# Tuning a nanobody against an archaeal thioredoxin family protein

The target, a thioredoxin family protein from Archaea: MKDIKIKVVGPQNPCKRCKATKSVVEEAVHQHFTSAQQEHITITHVDVSAPETIEAYGLLDTPAVVINDTIVSEGEIPKTDYIKRKLLEFHE

The starting nanobody: QVQLVESGGGLVQPGRSLRLSCAASGYDFDFYSHAWYRQAPGKQRELVASILSSGSTNYADSVKGRFTISRDNGKNTVYLQMNSLKPEDTAVYYCNVRFTGYWGQGTQVTVSS

In silico complex, binder last:
């Protein structure tokens, strides 16, 4: 399985909405992948205002979710089912 | 700096219990999911139990009903209660922050008569 890198983008000090978004992402990963597949997945918090973030994605509306450099959500806490559907696009 | 320090391992007879602790520091403990892994000599590291930030838990089939993962957010500590220990539970047990590269150094558990 290819590595899947998930970034939850927000302020350097994560707010409640960013923490909720990370929980949604973790639950989606837990529900969608087997334990062995989950070893190929990282979930990190990324500072929206960092120069490398702006260079890569522009100034995102937070919280944002980026999967393997594809912006899949911004400006809202996504639903778990939505993230599960987006993960299907990266399973293969 | 992220630190994970496991404790509570040791040598015990079959059928006995041990409680492992993982003291965590250097990150927002409540924000992360945690797991216990184990590695026996000559085997690959395997997931034993996990506890998500949501509170959801998961267990390997080989330990289900005997082991319980829990956490205390006030102490920034993850626990593994291991009951009815068997010789096949002998391994180094590692604490891990799920979906990250952060691991403890491990604590040895040896179950032998």
């Amino acid at each position: 399985m290819k590595d899947i890198k998930i970034k939850v983008v927000g302020p350097q000090n994560p707010c409640k909405r960013c923490k909720a978004t990370k929980s949604v992402v973790e639950e989606a990963v837990h529900q969608h992948f087997t334990s062995a597949q989950q070893e190929h997945i990282t979930i990190t918090h990324v500072d929206v205002s960092a120069p490398e973030t702006i260079e890569a994605y522009g100034l995102l509306d937070t919280p944002a979710v980026v999967i393997n450099d594809t912006i899949v959500s911004e400006g809202e806490i996504p639903k778990t089912d939505y993230i599960k559907r987006k993960l299907l696009e990266f399973h293969e | 700096q992220v630190q994970l320090v496991e404790s509570g391992g040791g040598l015990v007879q079959p059928g006995r219990s041990l409680r492992l602790s993982c003291a965590a520091s250097g990150y927002d403990f409540d924000f992360y999911s945690h797991a216990w892994y184990r590695q026996a000599p000559g085997k690959q590291r395997e997931l034993v139990a996990s506890i998500l930030s949501s509170g959801s838990t998961n267990y390997a089939d080989s330990v289900k009903g005997r082991f319980t993962i829990s956490r205390d957010n006030g102490k920034n500590t993850v626990y593994l209660q291991m009951n009815s220990l068997k010789p096949e539970d002998t391994a180094v047990y590692y604490c891990n922050v799920r979906f990250t590269g952060y691991w403890g150094q491990g604590t040895q558990v040896t179950v032998s008569s």

The site spans a helical surface of the target rich in charged residues (K19, K22, E26, E27), a neighbouring helical stretch with Q38 and E39, and the strand from I41 to H45. Binder F31, in CDR1, lies against target P14, K19 and K22. Binder F99, in CDR3, sits among target E26, V29, Q38, T42 and I43, pairing its backbone with that of I43. Numbering runs sequentially along each chain and follows no antibody scheme.

All structures and effects on binding described here are computed predictions, not laboratory measurements.

## Round 1: D28R

D28R, in CDR1, is predicted to be neutral, and the parent sequence stays. The aspartate has no steady partner, whereas arginine hydrogen bonds to target N13 but brings its positive charge near target K19. The gain and the repulsion may cancel.

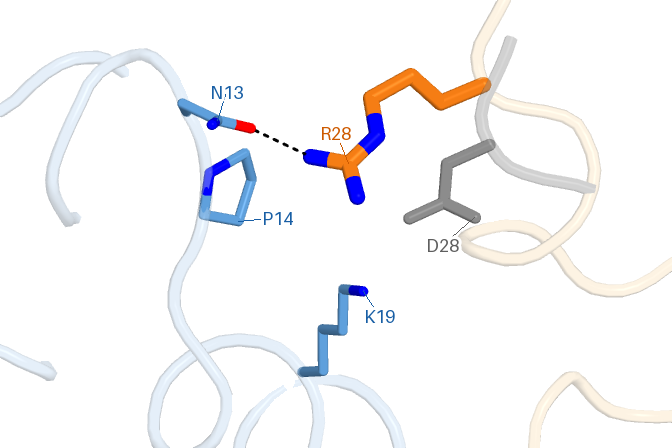
D28R beside target N13, P14 and K19, with the old side chain gray, the new one orange and target residues blue. Each close-up shows one of several predicted models, with close polar atoms joined by dashes; the text follows the consensus of the predictions, so the two can differ.

## Round 2: S54G

With S54G, in CDR2, the ranking is essentially unchanged, so serine remains. It makes no lasting contact, and glycine only grazes target S23. A hydrogen bond appears between binder S56 and target E27, without evident benefit.

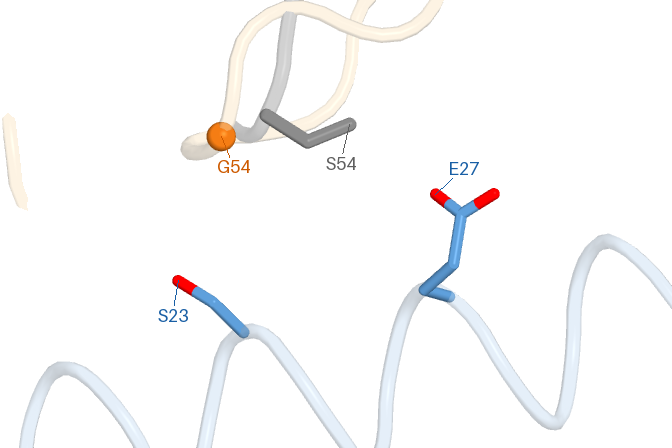
S54G with target S23 and E27.

## Round 3: R98Q

R98Q, in CDR3, ranks higher and enters the parent sequence. Arginine hydrogen bonds to target Q38, while glutamine hardly reaches it. Elsewhere, framework L47 settles against target S35 and binder Y32 leaves target K22. These exchanges do not clearly explain the gain.

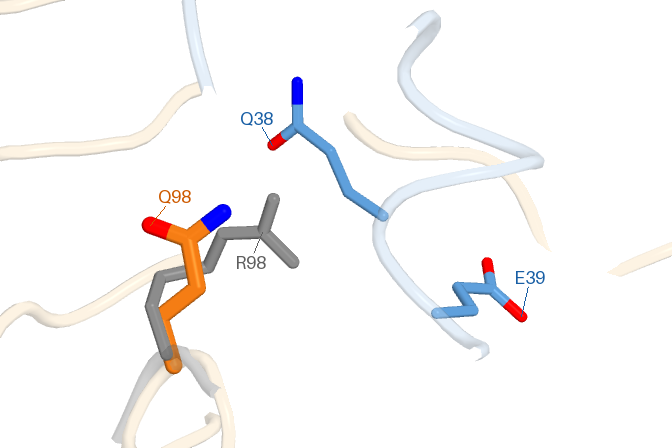
R98Q with target Q38 and E39.

## Round 4: S33N and F99Y

Pairing S33N in CDR1 with F99Y in CDR3 has a strongly negative predicted effect, and both are dropped. In the parent sequence, S33 hydrogen bonds to target E26 and F99 rests against the patch around target V29 and I43. The variant cannot be placed reliably. A larger residue at 33 or a hydroxyl in that partly nonpolar patch could be responsible, but this round cannot separate them.

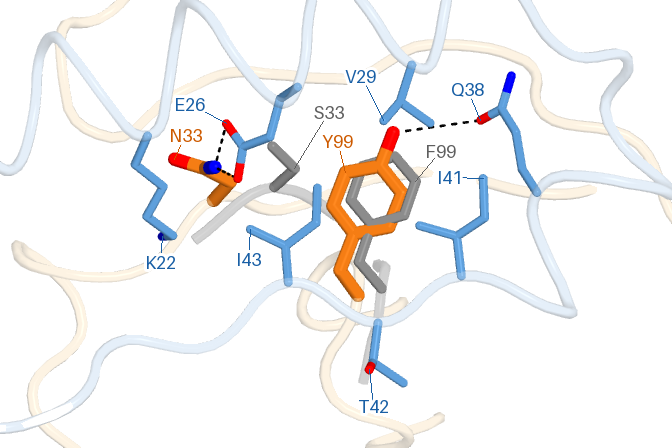
S33N and F99Y with target K22, E26, V29, Q38, I41, T42 and I43.

## Round 5: F31W

F31W, in CDR1, ranks level with the parent sequence and is not retained. Tryptophan preserves the packing against target P14, K19, K22 and H45 and the backbone hydrogen bond to K22, and also reaches target C18. There seems to be room for a larger ring, but no reward for it.

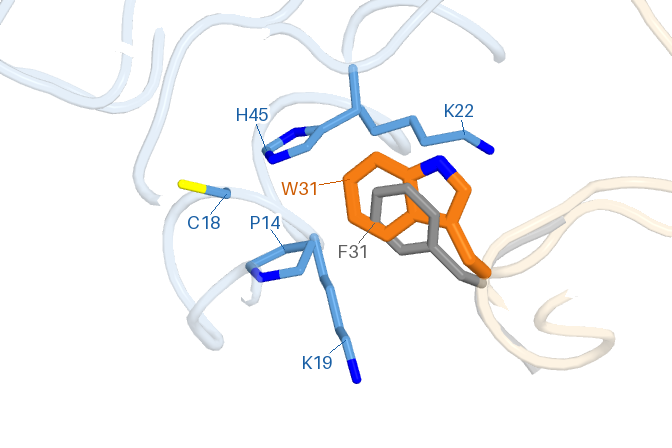
F31W among target P14, C18, K19, K22 and H45.

## Round 6: Q98D

Predicted binding is far weaker with Q98D, so glutamine stays. Although glutamine only brushes target Q38, the aspartate variant has no dependable binding mode. The likely difficulty is a negative charge facing a surface that already carries target E26 and E39.

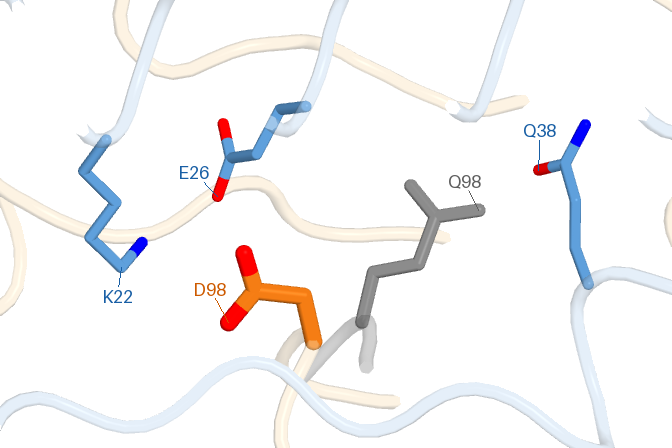
Q98D, laid onto the earlier design's pose, with target K22, E26 and Q38.

## Round 7: S33K

S33K is predicted to be severely deleterious and is discarded. Serine hydrogen bonds to target E26, so lysine might seem a natural salt bridge partner, yet no convincing complex emerges. Position 33 probably lies too close to the target to accommodate a long side chain, even one of complementary charge.

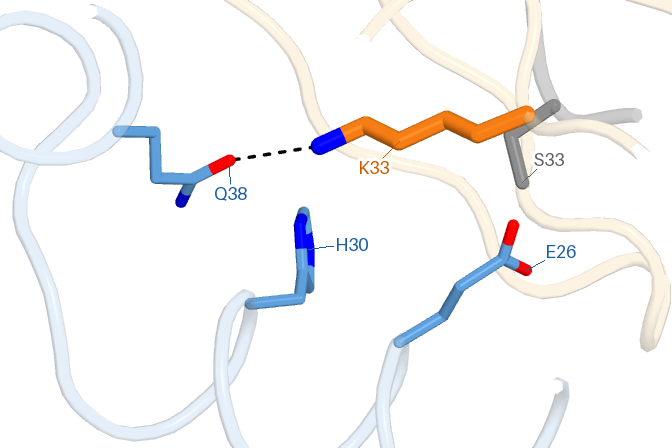
S33K with target E26, H30 and Q38.

## Round 8: S33A and F99W

The modelled interface improves with S33A and F99W, and both carry forward. Alanine lacks the serine hydroxyl but hydrogen bonds to target E26 through its backbone. Tryptophan keeps the phenylalanine's packing and its backbone pairing with target I43, and adds a hydrogen bond to target Q38. Binder L47 loses touch with target S35.

A small residue at 33 may complement a larger ring at 99, though neither substitution can take sole credit here.

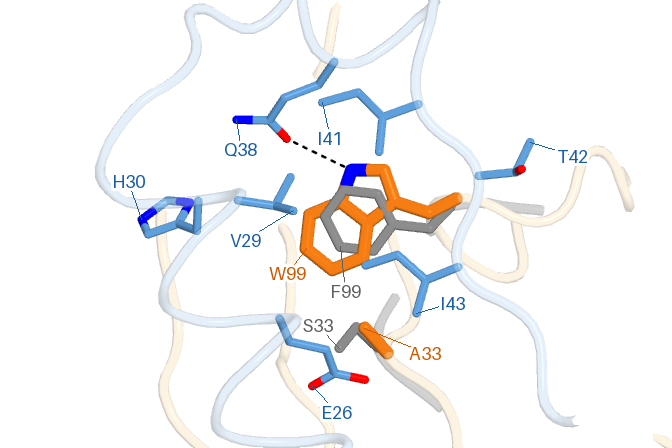
S33A and F99W with target E26, V29, H30, Q38, I41, T42 and I43.

## Round 9: L52I and S54H

Together, L52I and S54H in CDR2 rank far lower, leaving the parent sequence unchanged. The original contacts are light, with L52 skimming target E26 and E27, and S54 skimming target S23 and E26. The variant has no trustworthy placement, which those contacts do little to explain. Branching near the backbone at 52 or added bulk at 54 might disturb the loop.

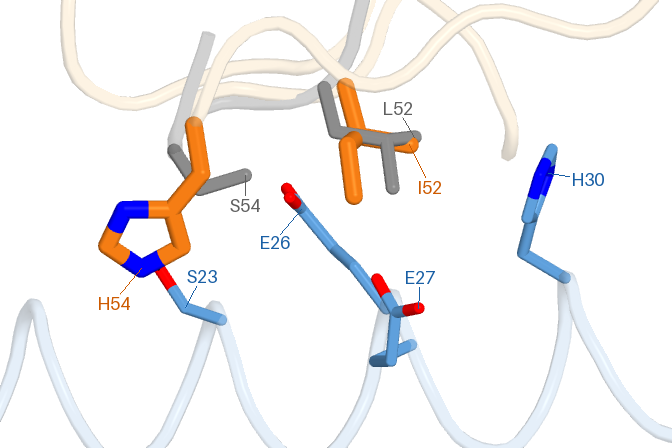
L52I and S54H with target S23, E26, E27 and H30.

## Round 10: S53Y

The predicted effect of S53Y, in CDR2, is negative, and serine is kept. Its hydroxyl hydrogen bonds to target S23 and E26. Tyrosine gives up those bonds and leans on target K19, retaining the backbone bond to E26, while binder A33 loses its own bond to that glutamate. A short polar side chain appears to suit this spot better than a ring.

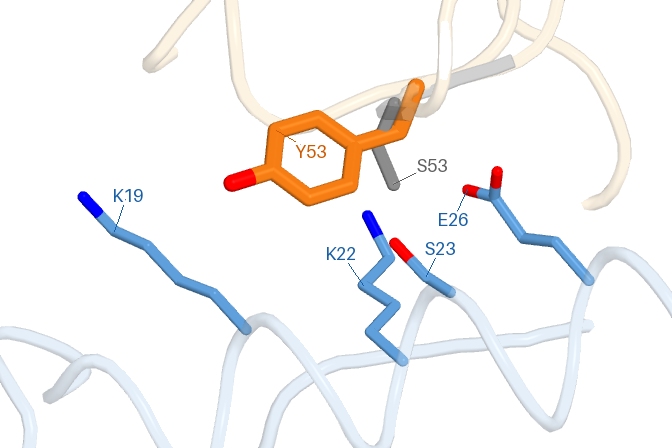
S53Y with target K19, K22, S23 and E26.

## Round 11: F31M

F31M is predicted to be beneficial and joins the parent sequence. Like phenylalanine, methionine lies against target P14, K19, K22 and H45 and makes a backbone hydrogen bond to K22, so the contacts alone do not account for the result. Its flexible chain may fit the aliphatic stems of the lysines better than either aromatic ring does.

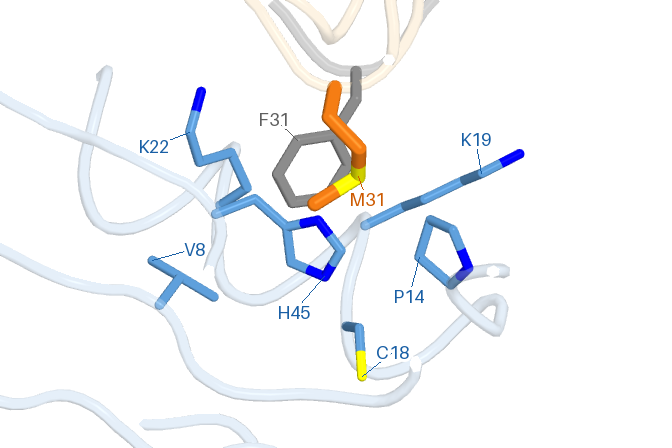
F31M among target V8, P14, C18, K19, K22 and H45.

## Round 12: M31I and Y32G

With M31I and Y32G in CDR1, the modelled interface deteriorates sharply, and neither is kept. Isoleucine still touches target K19 and holds the backbone bond to K22, but loses methionine's packing against P14, K22 and H45. Tyrosine rests on target T44 and hydrogen bonds to the H45 backbone, whereas glycine merely grazes K22. Binder A33 also loses its bond to target E26, although W99 gains contact with target I41. Either substitution, or both, could be loosening CDR1.

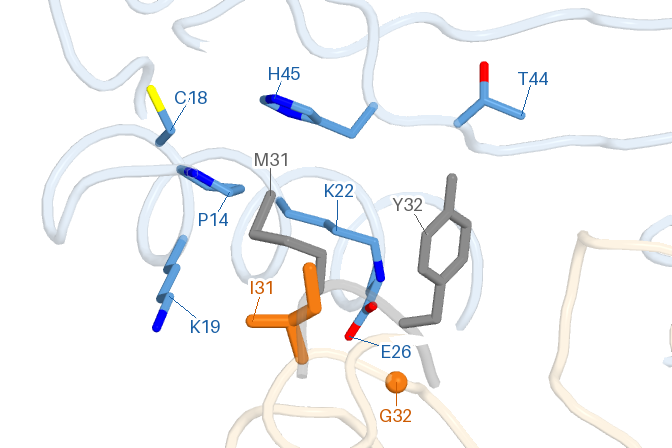
M31I and Y32G with target P14, C18, K19, K22, E26, T44 and H45.

## Round 13: S56R and Q98R

S56R in CDR2, combined with the reversion Q98R, gives stronger predicted binding, and both enter the parent sequence. Where S56 has no stable contact, arginine lies along target E27 and H30, forming a salt bridge with the first and a hydrogen bond with the second. R98 replaces glutamine's faint touch on target Q38 with a hydrogen bond and makes a salt bridge to target E39.

Framework Y37 also packs and hydrogen bonds with target E39, and W99 reaches target I41. The hydrogen bonds from S53 to target S23 and from W99 to target Q38 disappear. Charge complementarity plausibly drives the gain, but since glutamine outranks arginine at 98 in round 3, the reversion may not itself be helping.

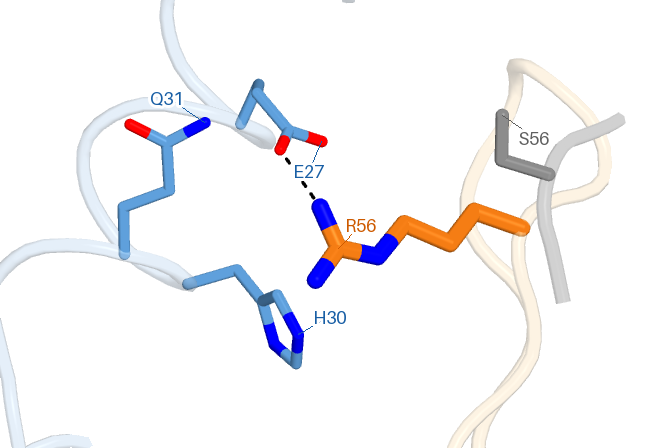
S56R with target E27, H30 and Q31.

## Round 14: W99F

The reversion W99F ranks lower, so tryptophan stays. Phenylalanine holds the backbone pairing with target I43 and most of the packing, but no longer covers target E26. Binder S53 regains its hydrogen bond to target S23, which does not compensate. This isolates position 99 and suggests that the broader indole matters in this background.

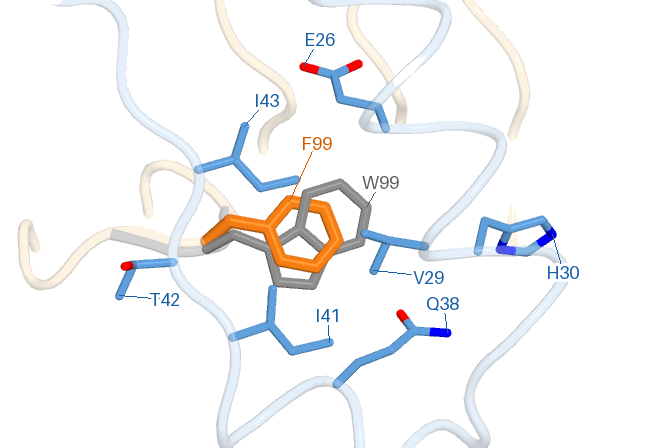
W99F with target E26, V29, H30, Q38, I41, T42 and I43.

## Round 15: W99V

W99V makes predicted binding much weaker and is set aside. Tryptophan stretches from target E26 and V29 across to the strand at I41 to I43, while the valine variant finds no reliable position. Hydrophobicity alone seems insufficient, as valine is probably too short to span helix and strand.

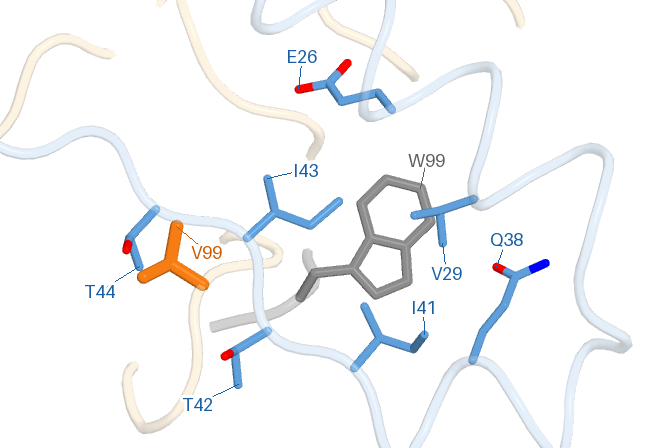
W99V, laid onto the earlier design's pose, with target E26, V29, Q38 and I41 to T44.

## Round 16: D28N and D30N

The CDR1 pair D28N and D30N is predicted to be neutral, and the parent sequence stands. D28 only skirts target P14 and K19, whereas N28 hydrogen bonds to the backbone of target Q12. At 30, the salt bridge with target K19 fades to a slight touch.

Farther away, S53 bonds to target S23, and W99 touches target H30 and bonds to Q38, while Y37 and R98 lose their hold on target E39. Gains and losses apparently balance.

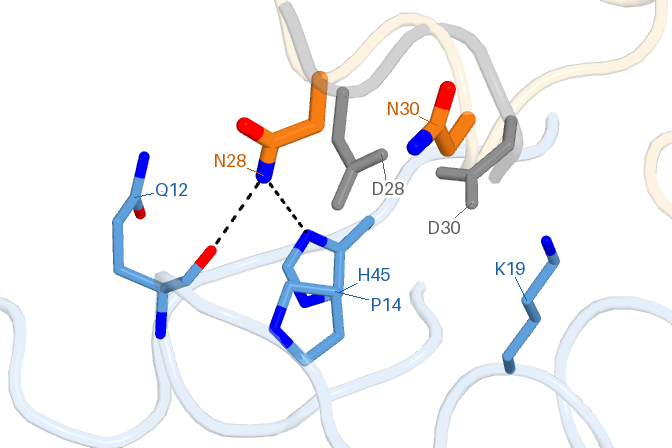
D28N and D30N with target Q12, P14, K19 and H45.

## The final design

The best design is the one from round 13. It carries F31M, S33A, S56R and F99W, with position 98 back at its original arginine. It ranks far higher than the start, and its interface is predicted with confidence.

Its sequence: QVQLVESGGGLVQPGRSLRLSCAASGYDFDMYAHAWYRQAPGKQRELVASILSSGRTNYADSVKGRFTISRDNGKNTVYLQMNSLKPEDTAVYYCNVRWTGYWGQGTQVTVSS

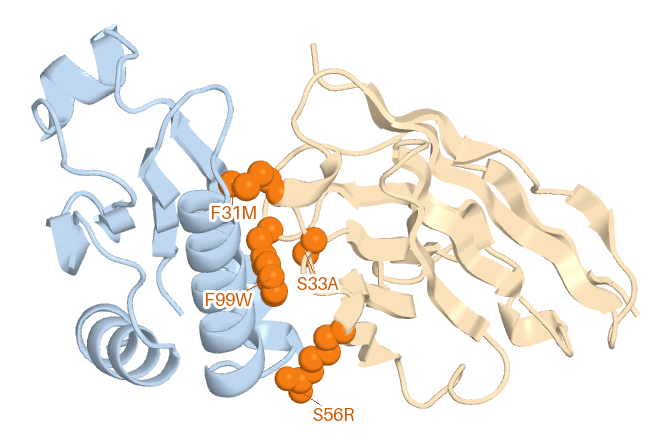
The whole final complex, with the target pale blue, the binder pale orange and side chains that differ from the start as orange spheres.

## What this target wants from a binder

The predictions favor hydrophobic anchors at binder positions 99 and 31. Position 99 does best with a large aromatic, tryptophan, lying between the target's helix and strand with its backbone paired to I43. At 31, flexible methionine is preferred against target P14, K19, K22 and H45, though aromatic rings are tolerated. Binder Y32 sits alongside, bonding to the target's H45 backbone.

Around target E26, the predictions favor small side chains, alanine or serine at 33 and serine at 53, which presumably let the binder backbone approach closely. Toward the edges, the best design matches charges: binder D30 with target K19, R56 with E27, and R98 with E39. The individual value of these pairs is uncertain, since a variant lacking the first and last ranks about the same.

The things to avoid are bulk at 33 or 53, an acid at 98 and a small side chain at 99. The combinations S33N with F99Y, L52I with S54H, and M31I with Y32G are also strongly disfavored in the predictions, though the blame within each remains unresolved.